Minibinder design against a RelE/StbE family toxin

The target is a RelE/StbE family addiction module toxin from Spirochaetales.

Target sequence: MYTIKLTQIAAEFIAKLDNKSQQQVLQKIEVLKEYPLKVGKPLKGNLQDYRSIRAVGQRYRIIYQVKENEIEVIIVAVGIRRDGDKKRDIYELMKKYLKIGLLPQ

Starting binder: QLEKLRKKAIKKANKLLKKYNAGKIFEENGFYYLELEFKLSKESGGETIKLFVEIDEDPEKFPIKSVKKLIKAFKKDLNQ

Backbone model:
Amino acid sequence: MYTIKLTQIAAEFIAKLDNKSQQQVLQKIEVLKEYPLKVGKPLKGNLQDYRSIRAVGQRYRIIYQVKENEIEVIIVAVGIRRDGDKKRDIYELMKKYLKIGLLPQ
Amino acid sequence: QLEKLRKKAIKKANKLLKKYNAGKIFEENGFYYLELEFKLSKESGGETIKLFVEIDEDPEKFPIKSVKKLIKAFKKDLNQ
Repeated sequence: MYTIKLTQIAAEFIAKLDNKSQQQVLQKIEVLKEYPLKVGKPLKGNLQDYRSIRAVGQRYRIIYQVKENEIEVIIVAVGIRRDGDKKRDIYELMKKYLKIGLLPQ
Repeated sequence: QLEKLRKKAIKKANKLLKKYNAGKIFEENGFYYLELEFKLSKESGGETIKLFVEIDEDPEKFPIKSVKKLIKAFKKDLNQ
């Protein structure tokens, strides 16, 4: 089973959610302990080292990285999916985090 | 010298955090982690899950303030 690690950015987002959404997000993160490479889907482009799964229906995305050699899953960000909203969309935020060096590793 | 002061500060912080049954800080490969434990509601499966939050910190600083903020935020929202 994989060890789950979170970036501080991801943890802070989860902490701000209402209790019901937080519980559902945490439940989906727990699923990653067993089959992190079989669930979710890989991202594209400059985010190709990351994968995502949905949480709370299609409202949230959990963005993660799998470190197979260390048997670790790194939750790098949690956010909303708002296609076309450059300020709030999680994938646009991920691209920004890459540019300014806020992502781990 | 600075490393000794940092280790003492981490020990003091862990004693304080143990008082709140909230979590603990440890170092692994030059990074600091906060171990958090969550009890999920029955609607969410009812499991107790353990997570490790990497603390965003400069090794020359002591991130106790940020750790306390995270613990307070999570403890408020987690259970019971």

All structures and outcomes here are computed predictions, and binding has not been measured.

1. The binder takes I49→V in strand 3 and D77→S in helix 2. I49 rests against target L26 and E30, while D77 grazes target N19 and Q22. Predicted affinity increases, and both substitutions are kept. V49 retains only the E30 contact and S77 remains at the margin, so the contacts do not explain the gain.

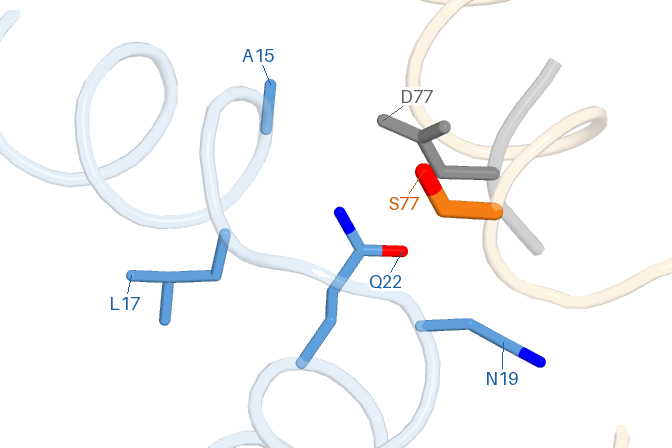
D77→S near target A15, L17, N19 and Q22, with the old side chain gray, the new one orange and target residues blue. In every panel, a dashed line is a polar contact in that particular model; the discussion ignores those that don't recur across predictions.

2. V53→F and E54→M alter strand 3, where V53 touches target A11 and E54 forms a backbone hydrogen bond with target L6. Predicted affinity rises, and the pair carries forward. F53 reaches L6 as well as A11. M54 keeps the backbone bond and lies against target L6, T7 and I74, although binder D56 loses its hydrogen bond to target Q8. Added nonpolar contact probably helps, through either substitution or both.

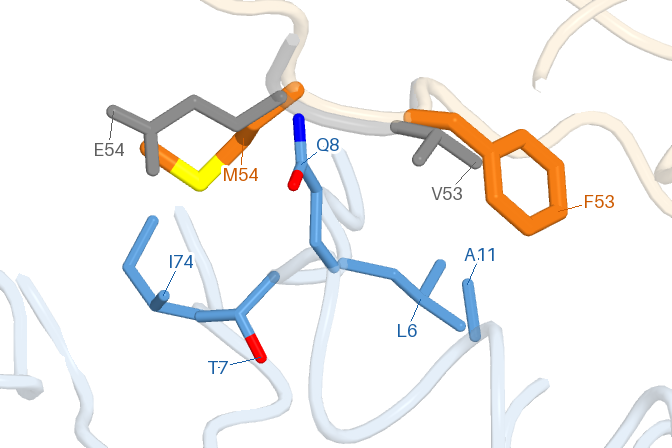
V53→F and E54→M beside target L6, T7, Q8, A11 and I74.

3. This candidate carries F38→H in strand 2 and F52→Y in strand 3. F38 contacts target L26; F52 covers target T3 and K5 and pairs its backbone with I4 and L6. By the model, it is much less likely to bind than the best design so far. No reliable placement emerges, though polar histidine may be a poor partner for L26.

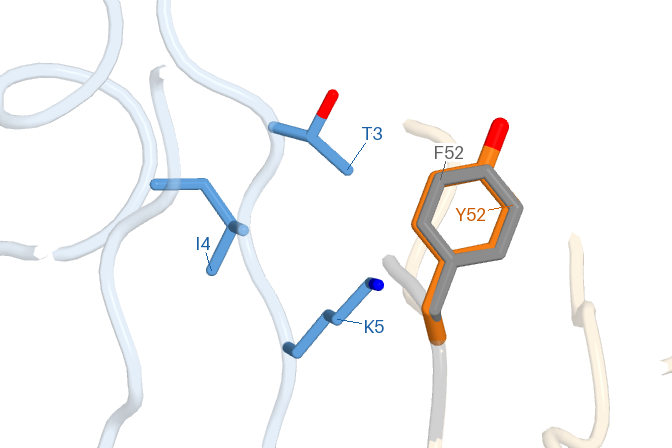
F52→Y beside target T3, I4 and K5.

4. M54→V comes with D56→I in the following loop and A73→L in helix 2. M54 meets target L6, T7 and I74, D56 brushes target Q8, and A73 touches target A15 and has a backbone hydrogen bond with Q22. Predicted affinity falls sharply. The complex is uncertain; valine may lack methionine's reach, or leucine may crowd A15.

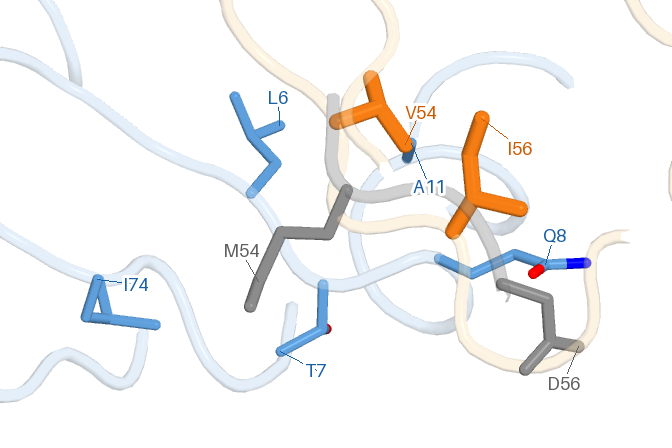
M54→V and D56→I near target L6, T7, Q8, A11 and I74.

5. The loop substitutions L40→D and S44→Y accompany F52→A. L40 lies against target Q23, L26 and Q27, S44 against Q23, and F52 against T3 and K5. A large decrease in predicted affinity follows, and the model cannot settle on a binding mode. Removing two large nonpolar side chains from the interface is a plausible cause.

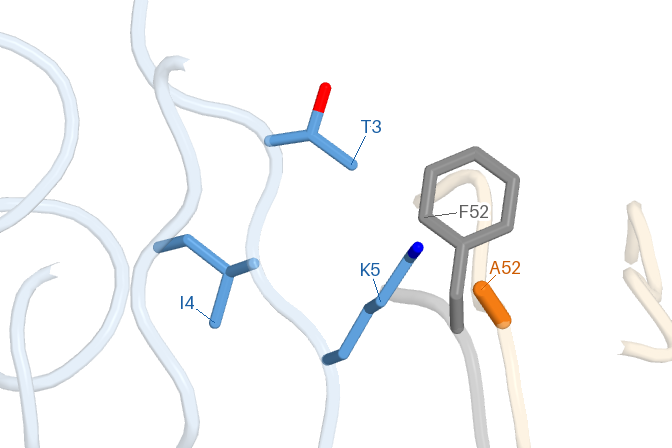
F52→A, overlaid on the earlier design's pose, with target T3, I4 and K5.

6. V49→A and F52→K are combined with F74→H in helix 2. V49 touches target E30, F52 covers target T3 and K5, and F74 sits against target I14, A15 and Q22. The model finds binding far less likely and gives no dependable contacts. Each substitution reduces hydrophobic character, and K52 could also repel target K5.

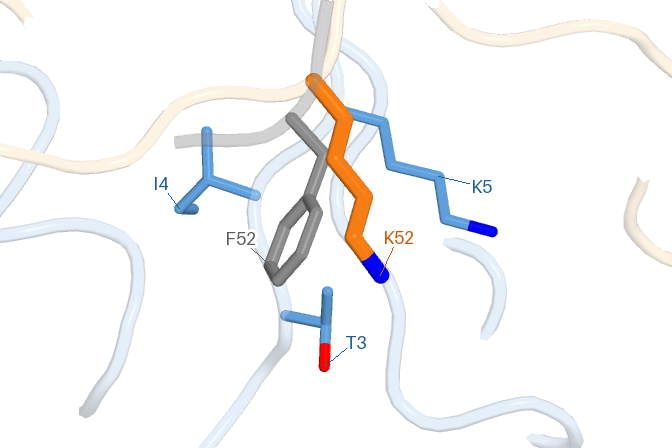
F52→K next to target T3, I4 and K5.

7. F52→L and F53→V join L70→I in helix 2. F52 contacts target T3 and K5, F53 contacts target L6 and A11, and L70 only skims A11. Predicted affinity decreases. L52 preserves the backbone pairing and K5 contact but loses T3, V53 trades L6 for target Q8, and I70 stays peripheral. Binder M54 shifts from target T7 to K5. Losing the ring over T3 may contribute, but that change is not isolated.

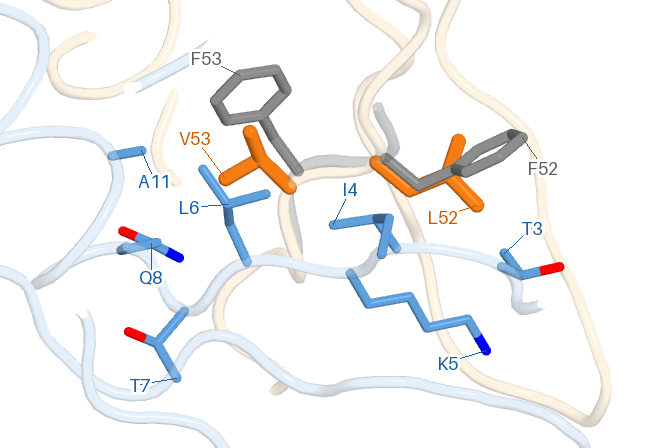
F52→L and F53→V along target T3 to Q8 and A11.

8. E28→D shortens the strand 1 residue that forms a salt bridge with target K5 close to target E72, and F38→K replaces the ring on target L26. Predicted affinity drops steeply, leaving the binder's position unresolved. Aspartate may fall short of K5, and a charged lysine is probably ill suited to a leucine surface.

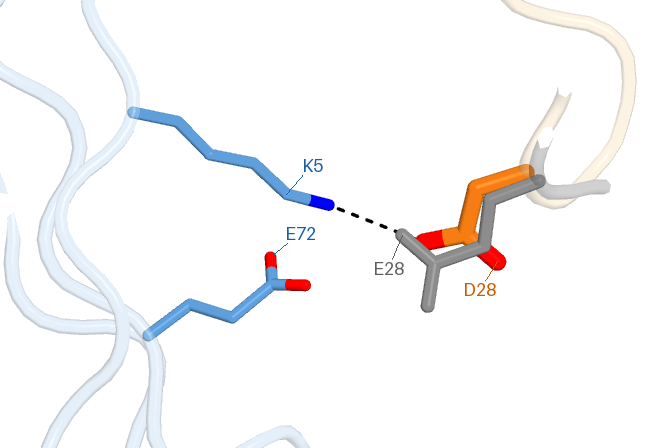
E28→D with target K5 and E72.

9. The next candidate has E28→K, K39→L in strand 2, and S77→D. E28 pairs with target K5, K39 lightly touches target Q23, and S77 now hydrogen-bonds to target N19 and Q23. It is far less likely to bind, by the model. Without a trustworthy complex the cause is uncertain, but reversing the charge beside K5 would turn attraction into repulsion.

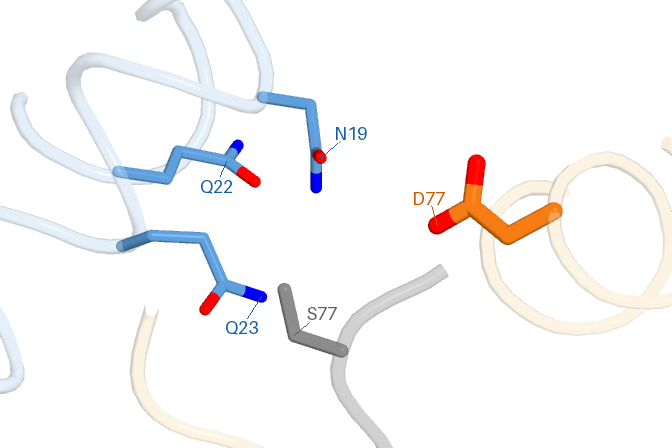
S77→D, overlaid on the earlier design's pose, with target N19, Q22 and Q23.

10. L40→H, E43→Q and E47→S all lie in one loop. L40 contacts target Q23, L26 and Q27, E43 has no lasting partner, and E47 grazes Q27. Predicted affinity falls a long way, and the binder cannot be placed reliably. L40 is the most engaged of the three, making its replacement the likeliest cause.

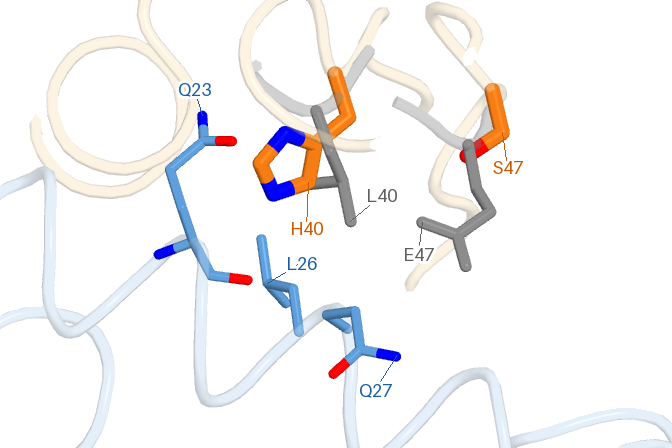
L40→H and E47→S, overlaid on the earlier design's pose, with target Q23, L26 and Q27.

11. Y33→I and F38→Y change strand 2, where Y33 leans on target K5 and F38 on target L26. Predicted affinity decreases greatly. I33 loses touch with the target, while Y38 keeps L26 and hydrogen-bonds to target Q22 and Q23. Binder L51 leaves target I4 and L6 for L26, and binder L40 loses Q23. The new hydrogen bonds apparently cannot offset the disturbed packing along the target strand.

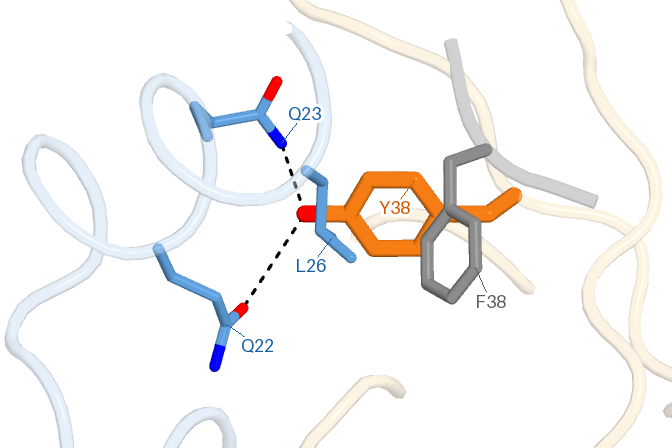
F38→Y beside target Q22, Q23 and L26.

12. Here the substitutions are L40→A, D56→K and F74→D. L40 meets target Q23, L26 and Q27, D56 brushes target Q8, and F74 covers target I14, A15 and Q22. Binding becomes much less likely in the model, with no well-defined complex. Burying aspartate against I14 and A15 would probably be costly, as would trimming L40.

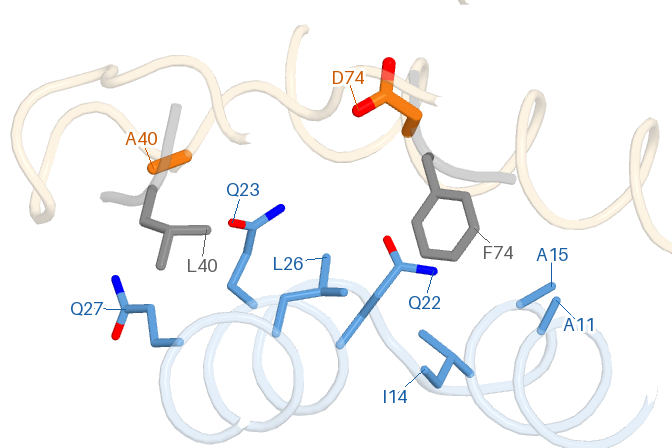
F74→D and L40→A with target I14, A15, Q22, Q23, L26 and Q27.

13. S44→L and F52→Y are tried with S66→L in helix 2. S44 touches target Q23, F52 covers target T3 and K5, and S66 makes no consistent contact. Predicted affinity rises, and this becomes the best design so far. L44 spans target Q23, Q24 and Q27, with a backbone hydrogen bond to Q27; Y52 keeps the old contacts, and L66 stays clear. Binder K39 gains a backbone hydrogen bond to Q23, though L40 loses target L26 and binder E47 nears the like-charged target E30. Broader loop contact may explain the gain. Tolerance of Y52 also points toward H38 as the problem in candidate 3.

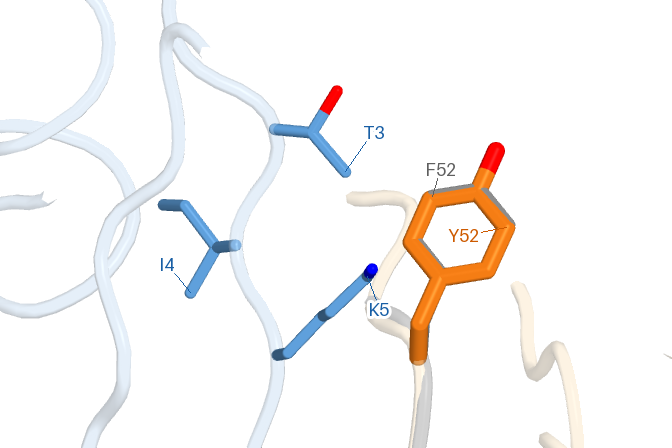
F52→Y with target T3, I4 and K5.

14. L44→E is combined with K69→R and F74→Y in helix 2. L44 spans target Q23, Q24 and Q27, K69 forms a salt bridge with target E12, and F74 contacts target I14, A15 and Q22. There is a steep fall in predicted affinity, and the new contacts cannot be trusted. Glutamate may spoil the loop's packing, or the tyrosine hydroxyl may be buried without a partner.

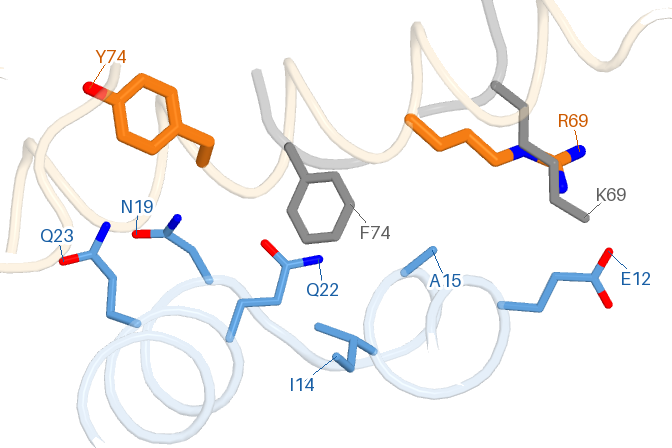
F74→Y and K69→R, overlaid on the earlier design's pose, with target E12, I14, A15 and Q22.

15. F53→V comes with the loop substitutions E43→K and F62→E. F53 touches target L6 and A11, while neither loop residue steadily engages the target. The candidate is more likely to bind, by the model, and all three are kept. V53 contacts target Q8 and A11, and K43 and E62 stay off the interface. Binder M54 gains a backbone hydrogen bond to Q8, and binder K69 settles against target E12. The fit may be closer, but V53 also appears in candidate 7, so either its effect depends on context or the accompanying substitutions decide the outcome.

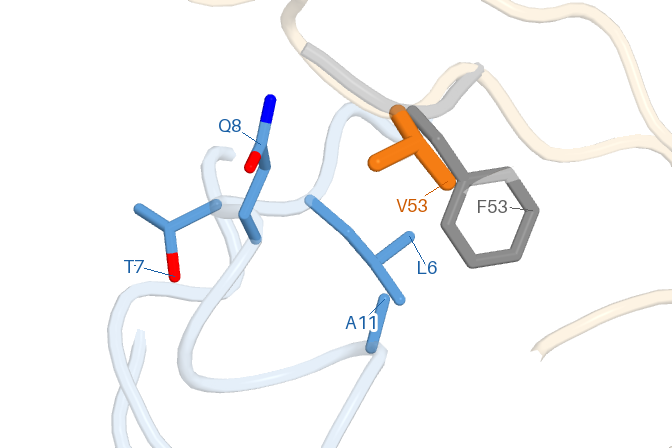
F53→V near target L6, T7, Q8 and A11.

16. K50→R in strand 3 and K76→R in helix 2 both preserve charge. K50 grazes target K33, and K76 rests on target N19. Predicted affinity falls. R50 only skims target E30 and K33, R76 loses N19, and the salt bridge from binder E28 to target K5 disappears. Those losses may account for the decline.

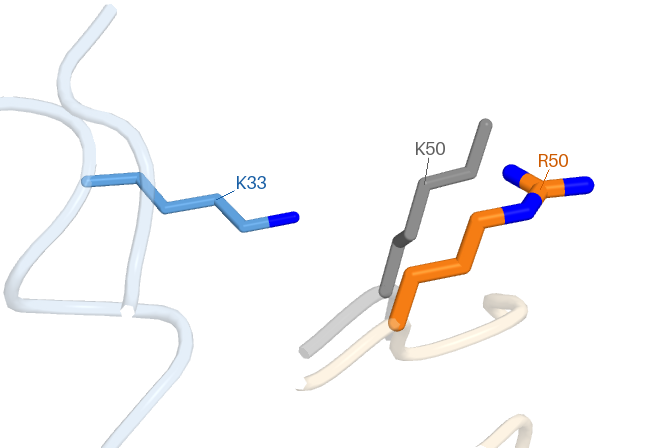
K50→R beside target K33.

17. This candidate makes L40→D, L44→F and L66→F. L40 contacts target Q23 and Q27, L44 those two and Q24, and L66 now reaches target Q8 and E12. Predicted affinity decreases sharply. F66 keeps its partners, but D40 disengages, F44 makes only glancing contact, and binder K39 and S41 lose their backbone hydrogen bonds to Q23. The loop seems to peel away without its leucines.

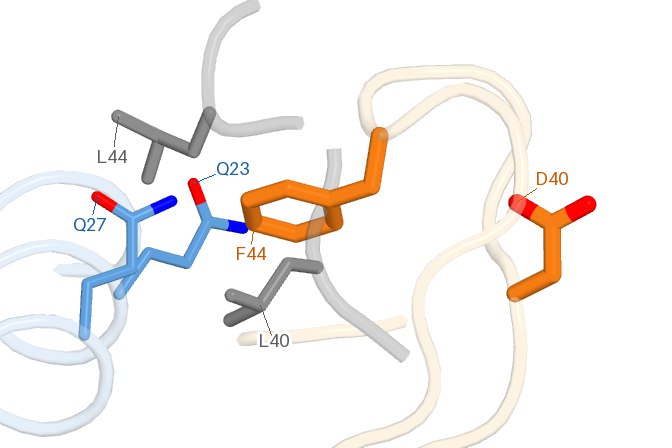
L44→F and L40→D with target Q23 and Q27, the old binder overlaid on the new pose.

18. D58→A changes a loop residue with no stable target contact, and K76→R changes the lysine on target N19. By the model, binding is less likely. A58 brushes target Q8 and R76 keeps N19, but binder M54 loses its hydrogen bond to Q8, and binder E28 again loses target K5. Both R76 candidates lack that salt bridge, suggesting an indirect cost, although arginine is never tested alone.

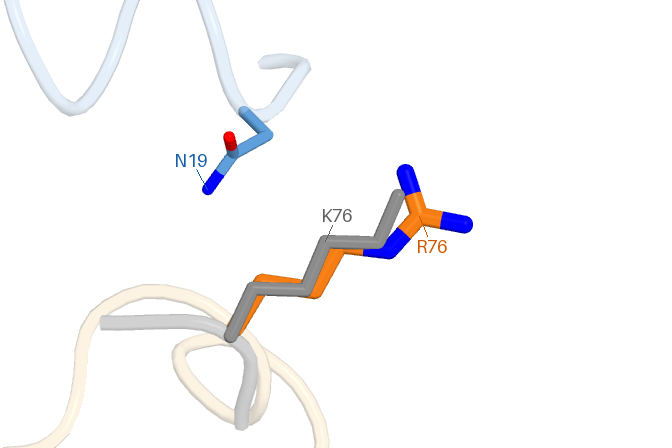
K76→R beside target N19.

The best design overall is candidate 15, with predicted affinity far above the start and a confidently modelled interface. It carries E43→K, S44→L, I49→V, F52→Y, E54→M, F62→E, S66→L and D77→S, with position 53 back at valine.

Final sequence: QLEKLRKKAIKKANKLLKKYNAGKIFEENGFYYLELEFKLSKKLGGETVKLYVMIDEDPEKEPIKLVKKLIKAFKKSLNQ

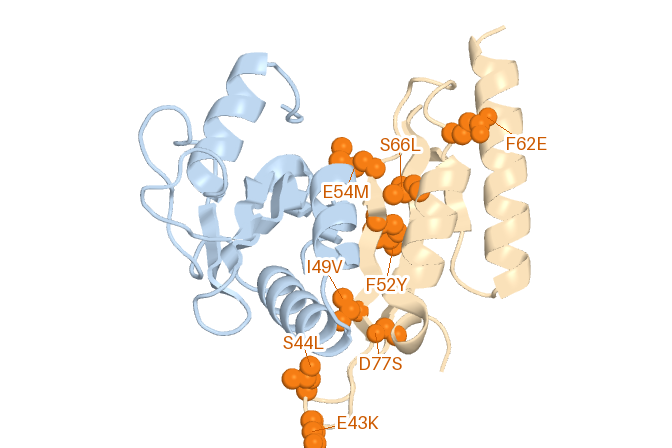
The final complex, with the target pale blue, the binder pale orange and side chains that differ from the start as orange spheres.

The predictions favor a binder whose strand 3 pairs with the backbone of target I4 and L6, with leucine at 51, phenylalanine or tyrosine at 52, valine or phenylalanine at 53, and methionine at 54. Binder E28 and Y33 hold target K5. Along the target helix from Q23 to Q27, the favored binder has phenylalanine at 38 and leucines at 40 and 44, supported by backbone hydrogen bonds. Binder helix 2 offers a small A73 and nonpolar F74 around target A15, K69 to target E12, and K76 and S77 to target N19.

Because substitutions always come in groups, these preferences are inferences. The predictions argue against polar or charged replacements at binder positions 38, 40 and 74, losing the ring at 52, and disturbing the salt bridge to target K5. Even F38→Y, F74→Y and K76→R, conservative as they look, occur only in candidates with lower predicted affinity.